User: How does a small protein grip a surface where greasy side chains lie among charged ones that prefer to stay in water? My case is a 63-residue minibinder against a DksA C4-type domain-containing protein from Pseudomonas.

Target: MTDELERNLLIKHFRIFGVDRSSLDVTTHWEIGCGDGWFMLLEKLCDDIQAHIEEQQIPQVEFSQIKEKFGELRVYYSRGDQRVEELINGAEIASKITCENCGNIGEVQRTRYGWIKTLCADCLTKTNE

Starting binder: GEEEEEKSRRKRKKLSEMSPEEIVRALQPYFGADEETLRKMLIKLAKSDPEAREVVKKVLKLQ

Structure prediction before any mutation:
Amino acid sequence: MTDELERNLLIKHFRIFGVDRSSLDVTTHWEIGCGDGWFMLLEKLCDDIQAHIEEQQIPQVEFSQIKEKFGELRVYYSRGDQRVEELINGAEIASKITCENCGNIGEVQRTRYGWIKTLCADCLTKTNE
Amino acid sequence: GEEEEEKSRRKRKKLSEMSPEEIVRALQPYFGADEETLRKMLIKLAKSDPEAREVVKKVLKLQ
């Protein structure tokens, strides 16, 4: 994910990412291992998880890794409850029809190079060039 | 690494294991409450994921 979007997620959702906003060192060991097209999915997911934590007063959910694998978003976390699991599972399912590159409606595709990716038609064409 | 990733994901249901209601509930946060939009996304999902095809048919028949 581009540095600007990644930084926006980390700062806004610092509790879920376990980031200390009071530090002037914004260098973190976080790398969100997916394209920018899934930024809005992750933004919505983090918002809903944090709202749920505050409403139900459960222990703070912390993400441990976020990456793309076989065209699907993969989110790993600690703590949470059944609702948090549902929210994460929904984001991962939604990623199967969200272009990883641009965020438009996409589908799971096999590129000419043998990679499995979720892309819209335009992004698939560019990838196959 | 990989063992921790697999352990964290043990709780996730596959689409083939989900009821029609569970799929709708899981996707509504991301595609909104508009039934027509959700139906269109489910059709796309069924085309992209063969495991989803039978479950999506059940969801669409509930109309």

Model: It has to cover nonpolar surface while leaving nearby charges either solvated or paired. Here, binder helices 2 and 3 lie against the target's I93, A94 and I97, while helix 1 and the following loop meet a more polar area around the target's R74, Y76, E85 and E92. All structures and outcomes here are computed, and none has been tested by experiment.

User: What happens in the first trial, L15→F + Y30→R?

Model: The pair is strongly disfavored by the calculation, so the starting design remains the running best. Binder L15, in the loop, originally rests against target I93. Binder Y30, on helix 2, nestles among the target's L41, K44, L45, G90, A91 and A94 and hydrogen bonds to the backbone of its L87. The mutant cannot be placed reliably on the target. Putting a charge in that largely nonpolar pocket is a plausible cause, though the two mutations are not separated.

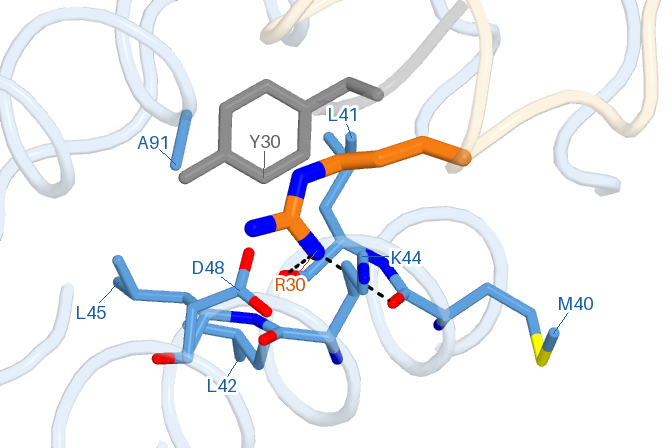
Binder Y30→R, with the old side chain gray, the new one orange, and target residues including L41, K44, L45 and A91 blue. The close-ups each come from a single predicted structure, whose polar contacts are dashed; a bond that most other predictions lack is treated as absent in the text.

User: What about K44→Y on the binder?

Model: It comes out far ahead in the prediction and becomes the running best. On helix 3, the lysine touches target I105 and forms a salt bridge with target E107. Tyrosine gives up the bridge but lies against both I97 and I105 of the target. Covering these isoleucines may be worth more than a charge pair that competes with water.

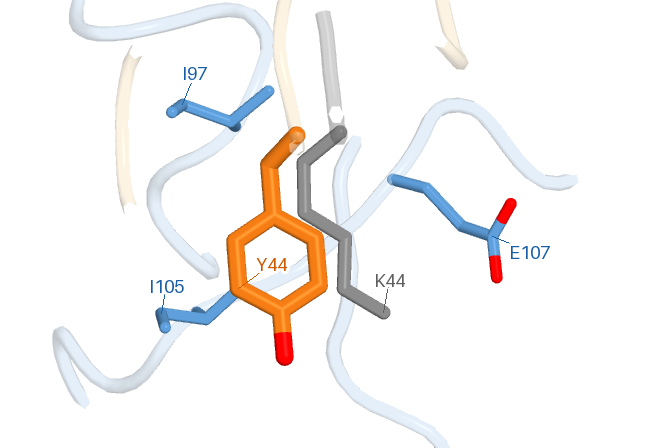
Binder K44→Y beside target I97, I105 and E107.

User: How does E5→Y + S8→N + E22→H + Y30→M fare?

Model: It scores far below the running best and is dropped. On helix 1, Y5 keeps the contact with target Y76 and adds a hydrogen bond to target R74, while binder positions 8 and 22 are marginal before and after. Binder M30 still occupies the pocket, but loses the target's L41 and G90 and the hydrogen bond to L87. Methionine has neither ring nor hydroxyl, which makes it the likeliest culprit, although binder R9 and R12 also lose contacts.

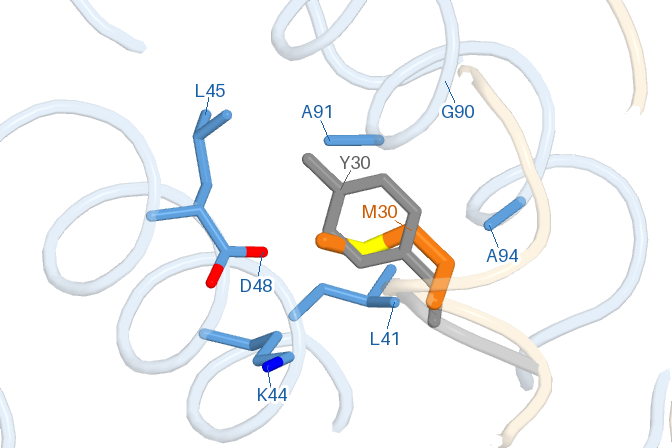
Binder Y30→M among target L41, K44, L45, G90, A91 and A94.

User: And E6→Y + K11→L + P29→R + M41→G?

Model: Predicted binding is much weaker, so the running best stands. Beforehand, binder E6 and K11 only graze the target, P29 skims the target's K44, D48, R83 and L87, and binder M41 leans on target I97 and I105. No dependable arrangement emerges for the mutant. Arginine might be repelled by the nearby positive charges, and glycine might loosen helix 3, but both are guesses.

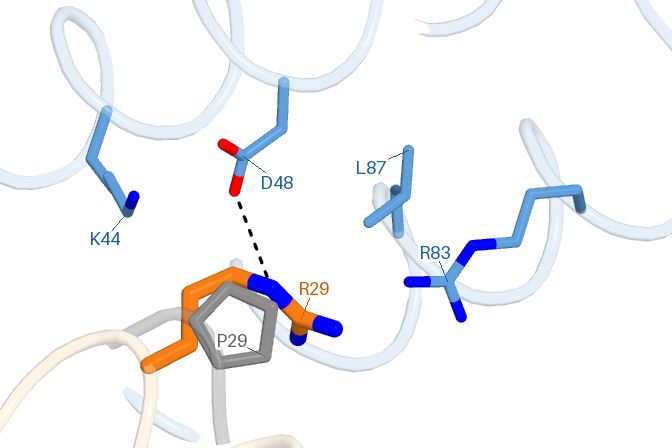
Binder P29→R near target K44, D48, R83 and L87.

User: What does K13→Q + L45→Y do?

Model: It falls far behind in the prediction and is not kept. In the binder's loop, the backbone hydrogen bond between K13 and target N89 gives way to a glancing contact. On helix 3, L45 sits against target I93 and I97, whereas tyrosine meets target K96 and I97. Binder R9 also loses contact with target R74 and Y76. Either mutation could be responsible.

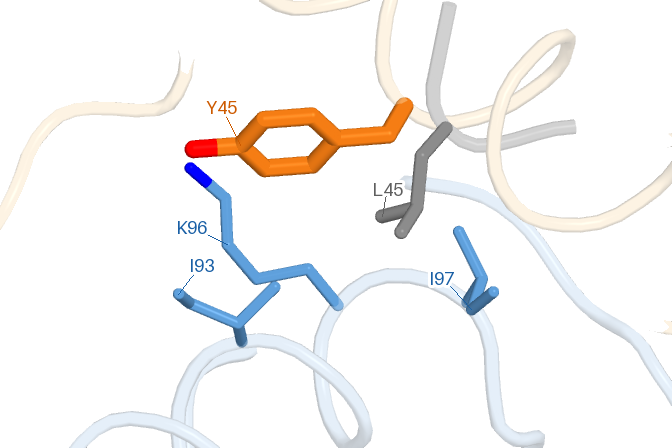
Binder L45→Y with target I93, K96 and I97.

User: What is the result of R9→M + R12→I?

Model: This scores below the running best and is set aside. Binder R9 lies along target R74 and Y76 and pairs with target E92, while M9 makes no lasting contact. Binder R12 forms salt bridges with target E85 and E92 and hydrogen bonds to the backbone of target V75, while I12 merely rests against target R74. Removing the repulsion between binder R9 and target R74 apparently does not make up for losing this polar network.

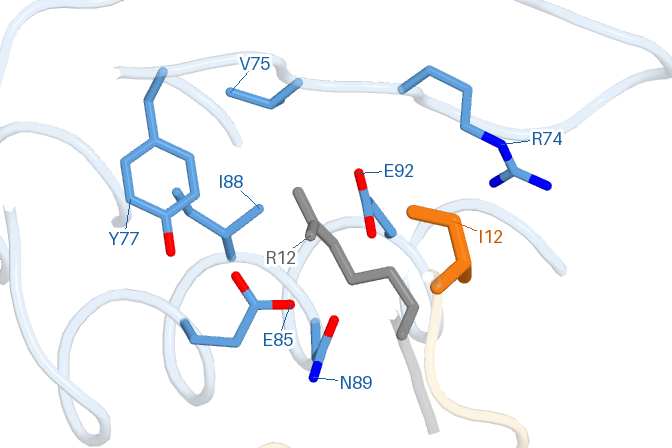
Binder R12→I with target residues including R74, V75, E85 and E92.

User: How about E5→D + A26→G + L27→M + F31→V?

Model: The calculation disfavors it heavily, and the running best is unchanged. Binder D5 only brushes target Y76, which E5 lay against, and position 26 remains at the fringe of contact. Binder M27 keeps target I93 but trades G90 for I97. Binder F31 covers target A94 and I97, whereas valine scarcely reaches I97. Lost nonpolar coverage and a flexible glycine in helix 2 could both contribute.

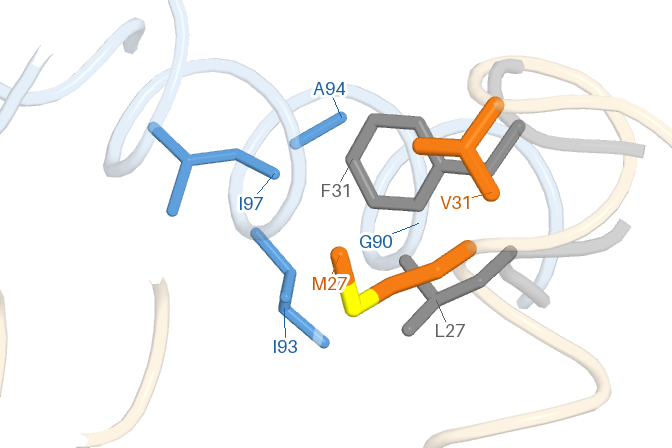
Binder L27→M + F31→V opposite target G90, I93, A94 and I97.

User: And the binder's L45→Y alone?

Model: It scores far below the running best, so leucine stays. With no reliable model of the mutant complex, I can only infer that a bulky, hydroxyl-bearing ring fits poorly where leucine meets target I93 and I97. The trial does show that this mutation causes a large predicted loss without K13→Q.

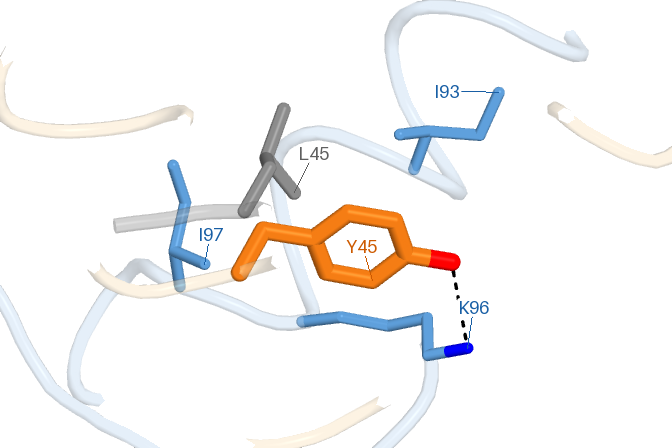
The single binder mutation L45→Y beside target I93, K96 and I97.

User: What comes of K7→E + A26→M?

Model: Predicted binding is stronger, and both mutations join Y44 in the running best. Binder position 7 has no persistent contact either way. On helix 2, A26 hardly reaches target E86 and G90, but methionine stretches across the target's E86, N89, G90 and I93. Since glycine has no side chain, G90 probably leaves a hollow that methionine can fill. Binder K47 and S48 also gain contacts around target E107 and V108, while binder M18 leaves target I93. This trial alone cannot divide the credit.

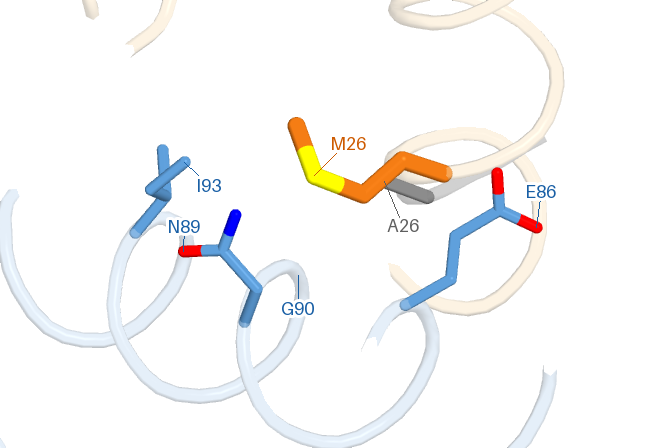
Binder A26→M with target E86, N89, G90 and I93.

User: What about Q28→R + E36→A + M41→N + I43→L?

Model: The set is favored by the calculation, and all four are carried forward. The contacts do not explain why. Binder positions 28, 36 and 43 have no regular partner on the target, N41 keeps target I97 but loses I105, and binder R12 loses its salt bridge to target E85. An effect on the binder's own helices is possible.

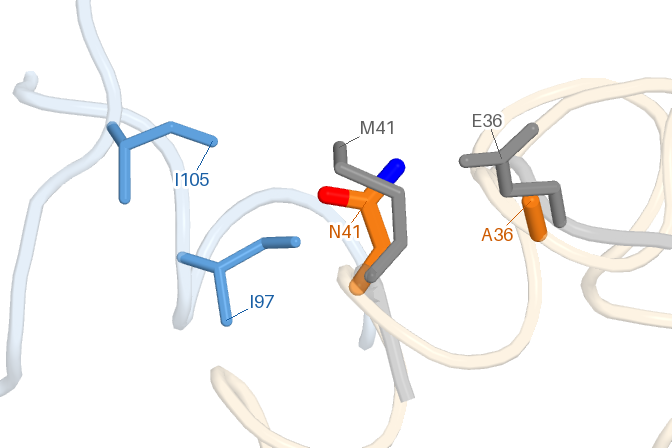
Binder M41→N + E36→A, shown with target I97 and I105.

User: How does E6→W + D49→W turn out?

Model: It comes out behind in the prediction and is discarded. Binder position 6 has no stable contact with either side chain. In the loop after helix 3, D49 touches target K96 and forms a salt bridge with it. Tryptophan keeps the touch but cannot pair with the charge, which may explain the decline, even though binder R12 regains its bridge to target E85.

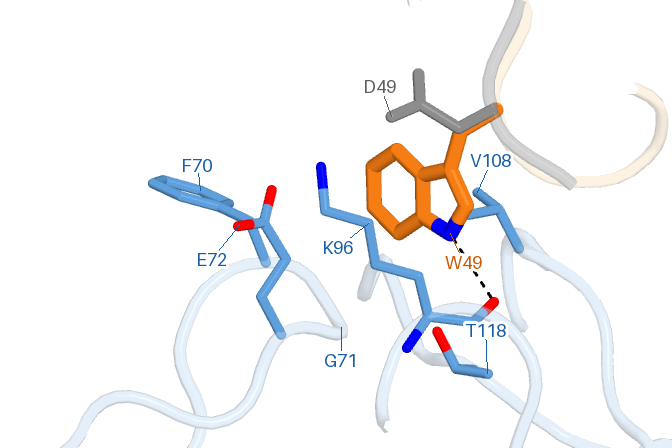
Binder D49→W with target residues including F70, E72, K96 and V108.

User: What does Y44→Q do?

Model: It scores about level with the running best, which keeps its tyrosine. Glutamine lies against the same target residues, I97 and I105, and adds a hydrogen bond to the backbone of target G106. An aromatic ring therefore seems unnecessary. What both residues offer over the original lysine is a neutral side chain that reaches both isoleucines.

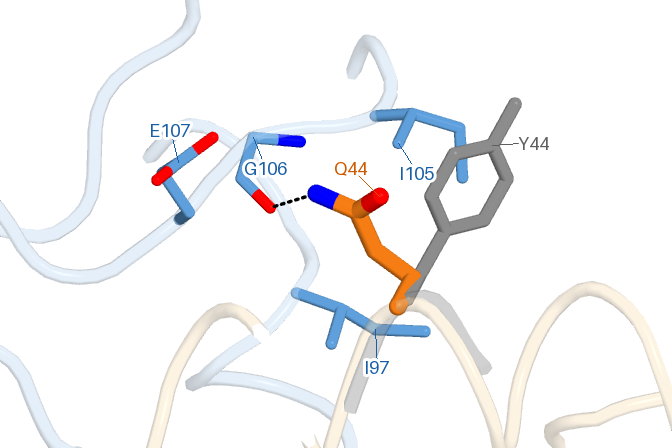
Binder Y44→Q next to target I97, I105, G106 and E107.

User: And M26→A?

Model: Predicted binding is weaker, so methionine is retained. Its broad contact with the target's E86, N89, G90 and I93 shrinks to a light touch on E86 and G90, and binder K47 loses its bridge to target E107. Because binder E7 is still present, this reversal isolates position 26 and supports a real role for methionine in the earlier predicted gain.

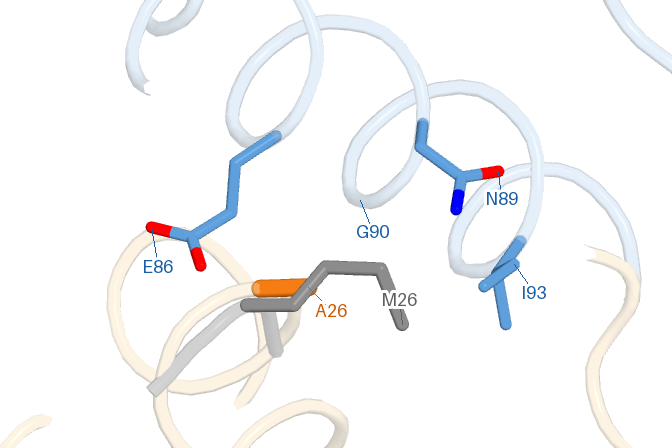
Binder M26→A facing target E86, N89, G90 and I93.

User: What happens with R9→G + S48→V?

Model: The calculation has no clear preference, and the running best stays. By now binder R9 offers only a like charge near target R74, which glycine removes. Binder V48 still touches target E107 but lacks the serine's hydrogen bonds to the backbone of target K96 and V108. Meanwhile, binder R10 picks up bonds to target V75 and E85. Gains and losses may be cancelling.

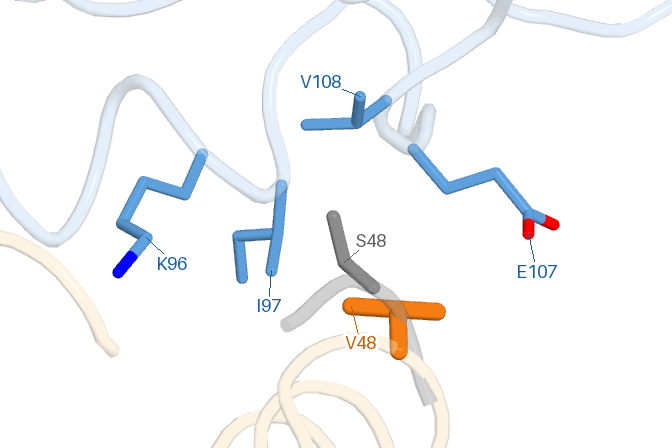
Binder S48→V near target K96, I97, E107 and V108.

User: How does K11→R compare?

Model: Predicted binding is essentially unchanged, and the mutation is not adopted. Neither side chain at this binder loop position holds a contact with the target, and the positive charge is conserved.

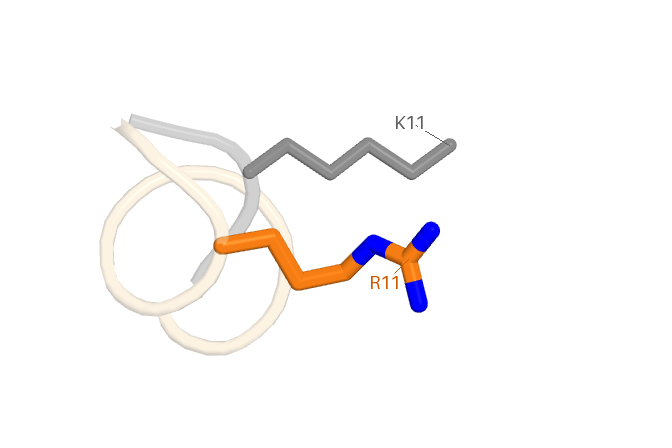
Binder K11→R, with no target residue close enough to be drawn.

User: And T37→V?

Model: It comes out roughly even in the prediction, so threonine remains. This helix 3 position engages no target residue consistently before or after, and exchanging a hydroxyl for a methyl group hardly alters its shape.

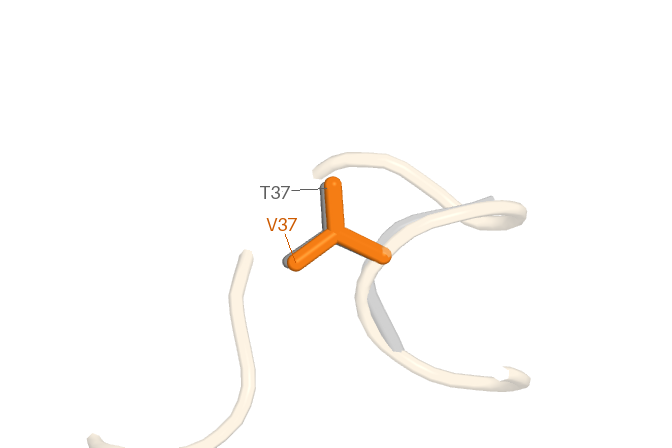
Binder T37→V, with no target residue near enough to appear.

User: Which design is best overall?

Model: The one carrying K7→E + A26→M + Q28→R + E36→A + M41→N + I43→L + K44→Y. It scores far above the start, and its interface is modelled with confidence.

Final binder: GEEEEEESRRKRKKLSEMSPEEIVRMLRPYFGADEATLRKNLLYLAKSDPEAREVVKKVLKLQ

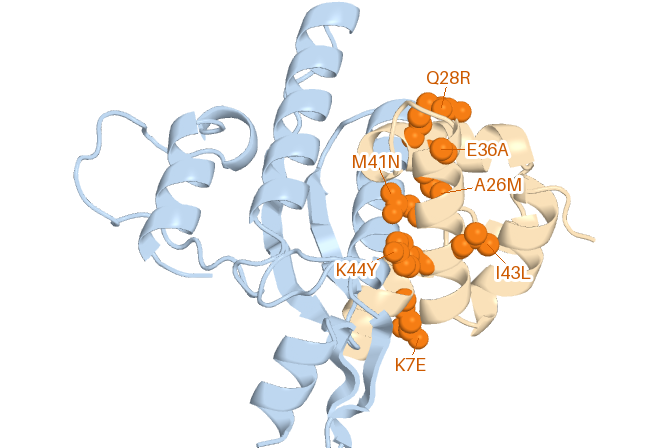
The whole final complex, with the target pale blue, the binder pale orange, and side chains that differ from the start as orange spheres.

User: What does this target want from a binder?

Model: The predictions favor a well-fitted, mostly nonpolar face along the target helix bearing G90, I93, A94 and I97. The clearest evidence comes from single mutations in the binder: methionine is preferred to alanine at 26, leucine to tyrosine at 45, and tyrosine to lysine at 44, where glutamine does about as well. Binder Y30, with its pocket and hydrogen bond, also looks worth keeping, as do the nonpolar L15, L27 and F31, although these are changed only in combinations.

Around that face, the predictions appear to favor complementary charges, with binder R12 near target E85 and E92, and binder D49 against target K96. That evidence also comes from combined mutations. Conservative changes at binder positions 11 and 37 make little difference. The designs that fall behind suggest avoiding tyrosine at binder position 45, small side chains at 26 or 31, arginine or methionine at 30, and nonpolar replacements for the charges at 12 and 49.